# A minibinder interface with a Rhizoctonia solani methyltransferase

The target is protein-L-isoaspartate(D-aspartate) O-methyltransferase from Rhizoctonia solani, or possibly one domain of it. The site comprises several β-strands and the adjoining helices and loops, which a 92-residue minibinder faces with three strands and a helix.

Target sequence: MAWACSGKTNIELVNNMLNAGLFKSELVGEALRRVDRANYVRNKHEAYYDSPQSIGHAATISAPHMHAHATEYLLPLLTPGAKVLDVGSGSGYTCAIFHHLVNPTGTEGGKVVGIEHISELVDWSIENLKRDGLGAHIESGAIKMVCGDGRLGEP

Starting binder: MRVREVEVYEERDDDDDDDYFSLILAFRDRDGVAILVNVRLYPGDDVDDILDRFRRLLRRGYAEFFDEDDEATEEIIALLRRALRELKRRFR

Structure prediction before any mutation:
Amino acid sequence: MAWACSGKTNIELVNNMLNAGLFKSELVGEALRRVDRANYVRNKHEAYYDSPQSIGHAATISAPHMHAHATEYLLPLLTPGAKVLDVGSGSGYTCAIFHHLVNPTGTEGGKVVGIEHISELVDWSIENLKRDGLGAHIESGAIKMVCGDGRLGEP
Amino acid sequence: MRVREVEVYEERDDDDDDDYFSLILAFRDRDGVAILVNVRLYPGDDVDDILDRFRRLLRRGYAEFFDEDDEATEEIIALLRRALRELKRRFR
Repeated sequence: MAWACSGKTNIELVNNMLNAGLFKSELVGEALRRVDRANYVRNKHEAYYDSPQSIGHAATISAPHMHAHATEYLLPLLTPGAKVLDVGSGSGYTCAIFHHLVNPTGTEGGKVVGIEHISELVDWSIENLKRDGLGAHIESGAIKMVCGDGRLGEP
Repeated sequence: MRVREVEVYEERDDDDDDDYFSLILAFRDRDGVAILVNVRLYPGDDVDDILDRFRRLLRRGYAEFFDEDDEATEEIIALLRRALRELKRRFR
């Protein structure tokens, strides 16, 4: 069952994952709580289900516990001021999580680049990040979402 | 060595009618860049096409940080190839 840690709110989801041992670090938990997963899904009714969801264009936002595992693994590199590359950035969810780790107060000079093949996903990810309150960090370049198709401007 | 550590995470959407794997691969390059690669693999996908696409994405993404990174890209692609071919066999 993919929904073992599902919650009614973002905070409840994160707390359930912590209590189930799916991540251990307080920094991971704090970053996950600061990113409202509802801003990064198509179906808001299932926003806090601990399951992957389709986001269109043959792409998926992974289950919350998968993001927690990956963030824990990379945590020694996700320090204030660090550089991060997210390939297959999709909805922007992972980029938002990593941003809070490399820019915990917004002034540490960390940089997150999300790169995606589909231009419509890139545009949508920017909308999601702005909805989640990160628009200033897109404008400053602390978060940069890139369409990486070799055919310029090709959706 | 430019790329040291690989974690492979496998995932399937319970509500999807089609079988697939989602891979999340996490890498650390020697210059301290944290790299996450997100790949969805269906039974009919051509692994070489996926690898060509991700090579281009990696090169473009590394260009945001560094001028020269073909070596790290090819190391990541080699690891991704191995993981994708293993998963492809599991559809059989």

All structures and outcomes here come from computational prediction, and none is measured. Each step modifies the baseline, the best design up to that point, and is compared with it.

## The strand pairing and its flanks

Step 1 is Y9->E/D14->V/A34->V/F65->R. Binder Y9 lies against target M66 and H69, and loop residue D14 has no stable partner. On binder strand 3, A34 touches target L77 and V84 and shares backbone hydrogen bonds with K83 and L85. From the binder helix, F65 covers target K83, V84, L85, K111 and V113.

The variant ranks about level with the baseline and is set aside. The pose shifts, E9 hydrogen-bonds to target H69, V34 keeps the backbone pairing, and R65 loses the ring's contacts. Gains and losses may offset each other.

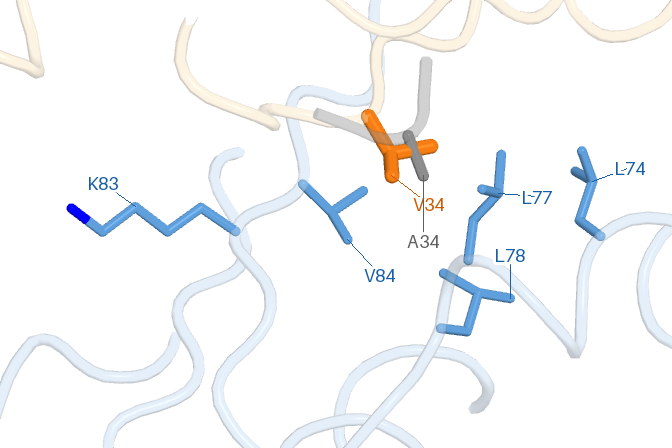
A34->V, with the old side chain in gray, the new one in orange, and target L74, L77, L78, K83 and V84 in blue. Dashes in these pictures mark polar contacts in a single prediction; only those that persist from model to model count as bonds in the text.

Step 2, R40->T, replaces a strand 3 arginine that touches target A58 and hydrogen-bonds to T60 and the A59 backbone. This design ranks higher and becomes the baseline. T40 sits against target T60, bonding to both its side chain and its backbone, while binder Y20, S22 and Y42 gain contacts with target T60, S62 and A58, respectively. A short, strand-favoring residue probably lets the surrounding sheet settle closer.

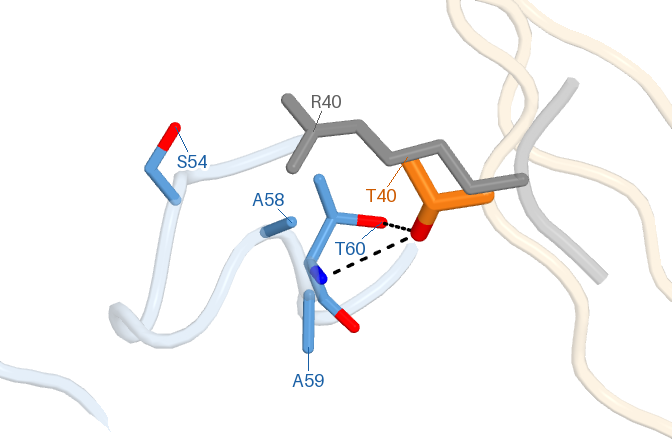
R40->T beside target S54, A58, A59 and T60.

In step 3, E5->A removes a strand 1 carboxylate that only grazes target Y73. The ranking is essentially unchanged, and the baseline stays. A5 has no lasting contact, suggesting that the glutamate contributes little.

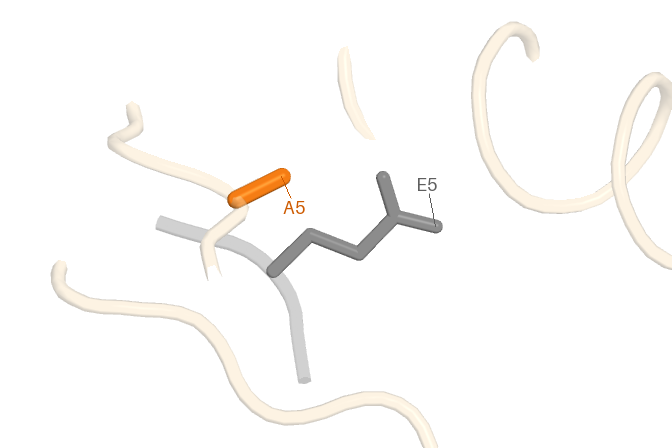
E5->A, with no target residue near enough to draw.

Step 4 combines R4->H/Y42->F/R56->I/E64->S. Binder R4 has no regular partner, Y42 rests on target A58, and R56 brushes target D149. Binder E64 lies along target V113, K144 and V146, with a salt bridge to K144 and a backbone hydrogen bond to K111.

The result ranks alongside the baseline and is not kept. H4 remains free, F42 retains target A58, I56 skims target G148, and S64 keeps only target V113. The salt bridge appears dispensable, although a new contact between binder I35 and target L85 could mask its loss.

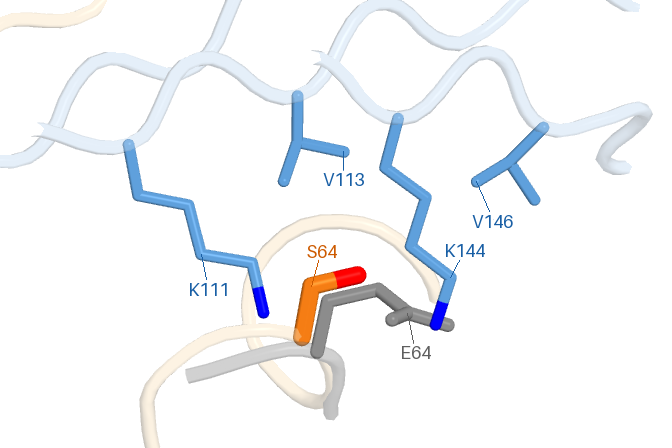
E64->S with target K111, V113, K144 and V146.

## Strand 3 and the binder helix

Step 5, V33->M, lengthens a side chain that rests against target K83. No clear change in rank follows, so valine stays. M33 reaches target L85 as well as K83, and binder I35 also meets L85, but this extra nonpolar contact seems to add little.

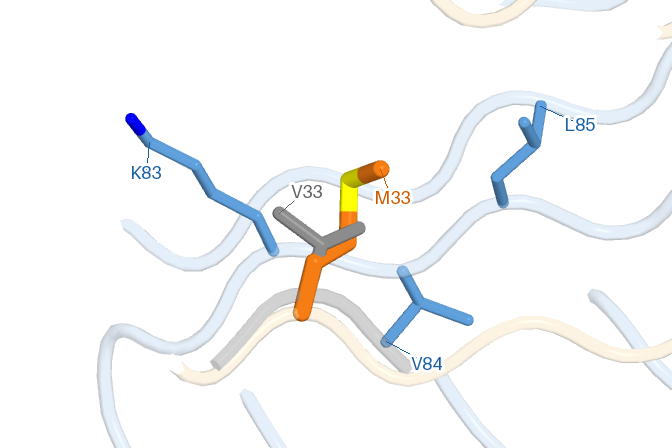
V33->M along target K83, V84 and L85.

Step 6 is L36->W/F54->N. Binder L36 pairs through its backbone with target L85 and V87 and directs its side chain at T94 and F98, while binder F54 leans on target V87. The pair ranks lower and is dropped.

W36 keeps the leucine's contacts and adds target H67, A70 and D86, but N54 scarcely reaches V87, and binder S22 loses its bond to target S62. Lost hydrophobic cover over V87 or crowding by the indole could be responsible.

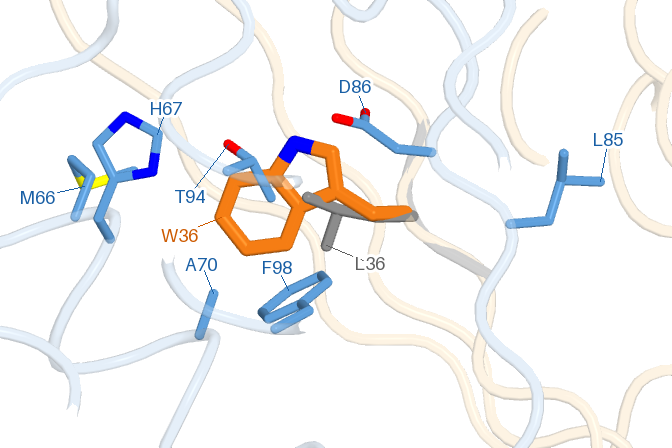
L36->W among target H67, A70, L85, D86, T94 and F98.

Step 7 applies Y9->R/E10->K/F54->D/E64->M. Binder Y9 and E10 lightly touch target M66, F54 meets target V87, and E64 holds its salt bridge to target K144. Against the baseline it ranks lower, and it is discarded.

R9 lies on target M66, K10 has no stable partner, and D54 retains only a trace of the V87 contact. M64 still spans target V113, K144 and V146, without the polar bonds. A carboxylate in the hydrophobic setting of position 54 is a plausible cost, though it is not tested alone.

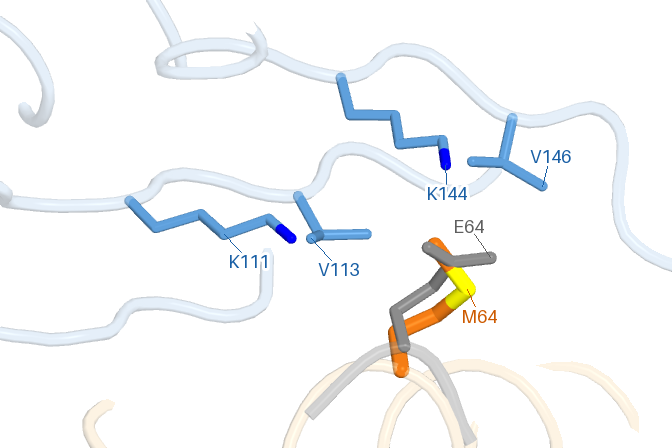
E64->M with target K111, V113, K144 and V146.

Step 8 pairs V33->M/N38->Q. Binder V33 touches target K83, while N38 hydrogen-bonds to target D86, pairs with the V87 backbone and abuts G88. The combination ranks higher, and both replacements enter the baseline.

Q38 keeps the bonds to target D86 and V87 and adds hydrogen bonds to H67 and T94. M33 stays on target K83, although binder A34 loses its backbone bond there. Since V33->M alone makes no clear difference, the gain likely comes from glutamine, whose extra methylene carries the amide to more partners.

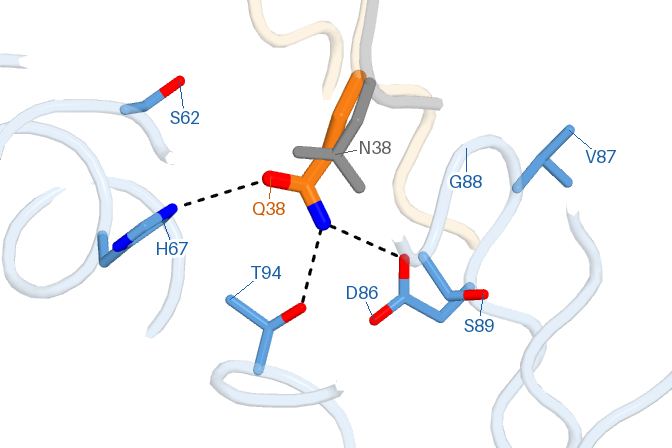
N38->Q among target H67, D86, V87, G88 and T94.

## Strand 1 and the adjoining loop

In step 9, D13->N/D14->E alters one aspartate that contacts target P52 and another with no fixed partner. The rank holds about steady, and neither replacement is retained. N13 only brushes P52 and E14 stays free, so the charge at position 13 seems unimportant.

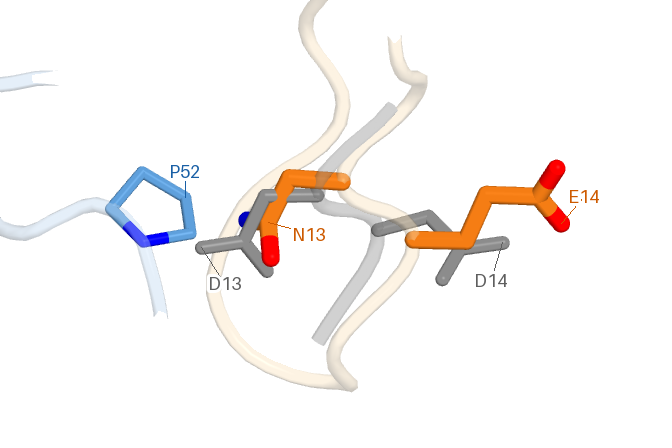
D13->N/D14->E near target P52.

Step 10, V8->T, adds a hydroxyl at a strand position without persistent target contact. It ranks much like the baseline, which stands. T8 finds no partner either, probably explaining the indifference.

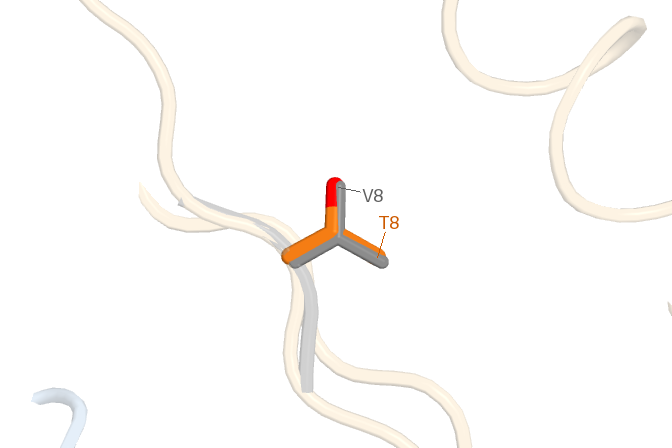
V8->T, with no target residue in drawing range.

Step 11 makes D14->E alone, at the unengaged loop position. The ranking hardly moves, and aspartate remains. The longer acid still forms no lasting contact, consistent with step 9.

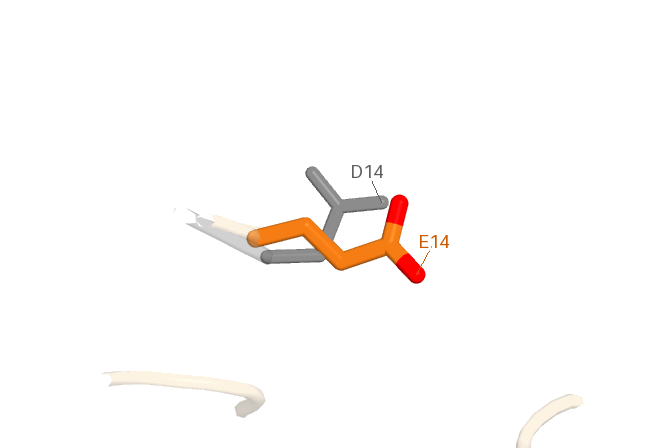
D14->E, with no target residue close enough to show.

## The helix face and strands 1 and 2

Step 12, R60->E, reverses the charge of a helix residue lying against target I115 and V146. The variant ranks on a par with the baseline and is not adopted. E60 touches target G148 instead, suggesting that the arginine's particular contacts are not essential.

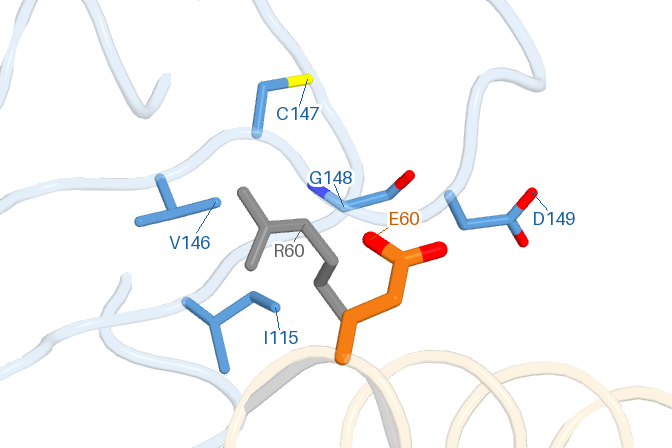
R60->E near target I115, V146, G148 and D149.

Step 13 is A26->V/R28->E, on strand 2. Binder A26 touches target Y73 and L74, while R28 lies over target Y73 and L77 and bonds to the Y73 backbone. The rank is about the same, leaving the baseline in place. V26 keeps both partners, and E28 keeps only L77. This end of the sheet appears tolerant, unless the two effects cancel.

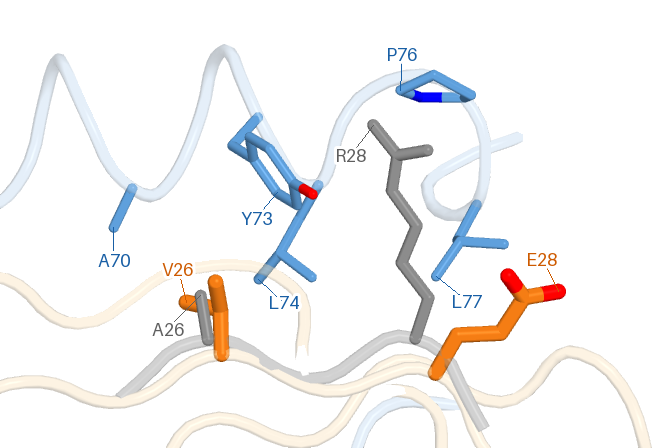
A26->V/R28->E facing target A70, Y73, L74, P76 and L77.

Step 14, I24->R/F54->L, changes an isoleucine seated on target S62 and M66 and the phenylalanine on target V87. This variant ranks lower and is not carried forward.

R24 hydrogen-bonds to target S62 but gives up M66, and L54 makes only faint contact with V87. Binder E11 trades its bond to target H65 for bonds to S62 and the A63 backbone. Either loss of nonpolar contact may matter. If position 54 is responsible, it needs size or shape as well as hydrophobicity, since leucine is also nonpolar.

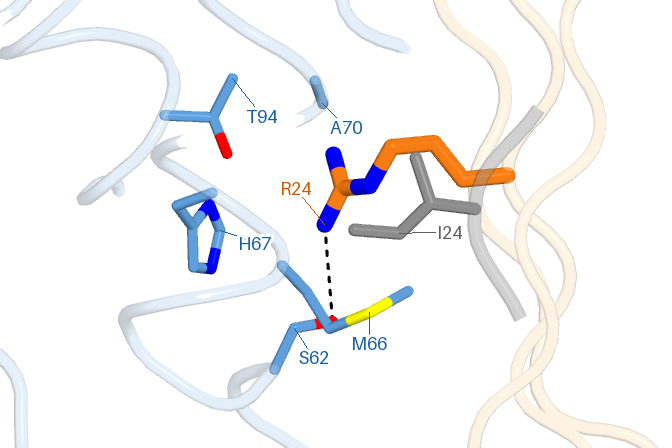
I24->R among target S62, M66, H67, A70 and T94.

Step 15 introduces F27->D/R53->E, where binder F27 grazes target L74 and R53 rests on target H117. It ranks neither clearly higher nor lower, so the baseline persists. Both contacts survive, and E53 comes near the like charge of target E116. The contacts do not explain why that carries no evident cost.

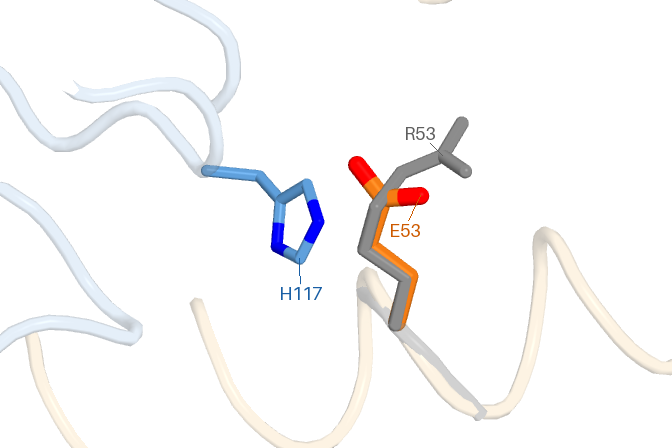
R53->E beside target H117.

Step 16 is E5->A/E7->L/S22->D/L25->I. Binder E5 skims target Y73, E7 lies against it, S22 lightly touches target T60, S62 and M66, and L25 has no consistent partner. The design ranks higher, and all four replacements are kept.

L7 spreads across target H69, A70 and Y73, while D22 hydrogen-bonds to target T60 and S62 and sits against M66. A5 and I25 make no stable contact. Leucine plausibly suits the rings and methyl group on this helix face, and aspartate can accept bonds from both hydroxyls, but neither contribution is isolated.

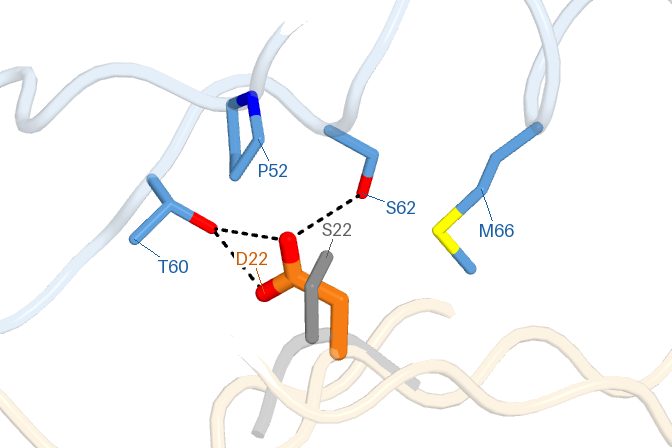
S22->D with target P52, T60, S62 and M66.

## The whole interface

The design from step 16 is the best overall and ranks far higher than the start, with a confidently predicted interface. It carries E5->A/E7->L/S22->D/L25->I/V33->M/N38->Q/R40->T.

Final binder: MRVRAVLVYEERDDDDDDDYFDLIIAFRDRDGMAILVQVTLYPGDDVDDILDRFRRLLRRGYAEFFDEDDEATEEIIALLRRALRELKRRFR

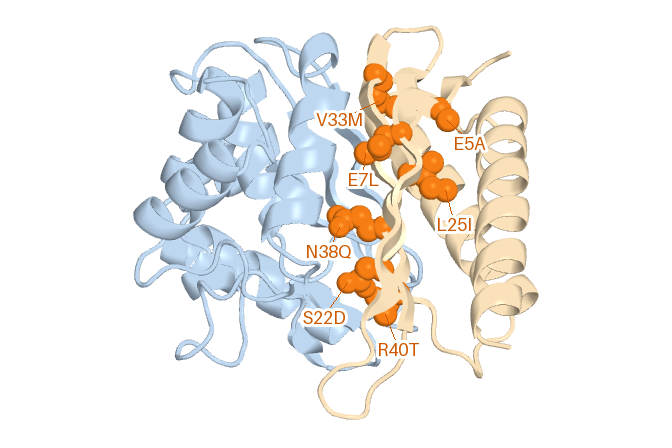
The final complex, with the target in pale blue, the binder in pale orange, and side chains that differ from the start as orange spheres.

The predictions favor a binder whose strand 3 pairs, through positions 34, 36 and 38, with the backbone of target K83, L85 and V87. Around that pairing, they favor polar side chains of matching reach: threonine at 40 for target T60, and glutamine at 38 for target H67, D86 and T94. Aspartate at 22 for target T60 and S62 and leucine at 7 for target H69, A70 and Y73 have support only as part of a group.

The favored design also keeps nonpolar contacts from binder I24 to target M66, L36 to target T94 and F98, and F54 and L57 to target V87. Replacing F54, placing arginine at 24 and enlarging L36 to tryptophan are best avoided, although each is seen only in combination. Changes at binder positions 5, 8, 13 and 14, and the charge reversals tried on the helix, offer little predicted gain in binding.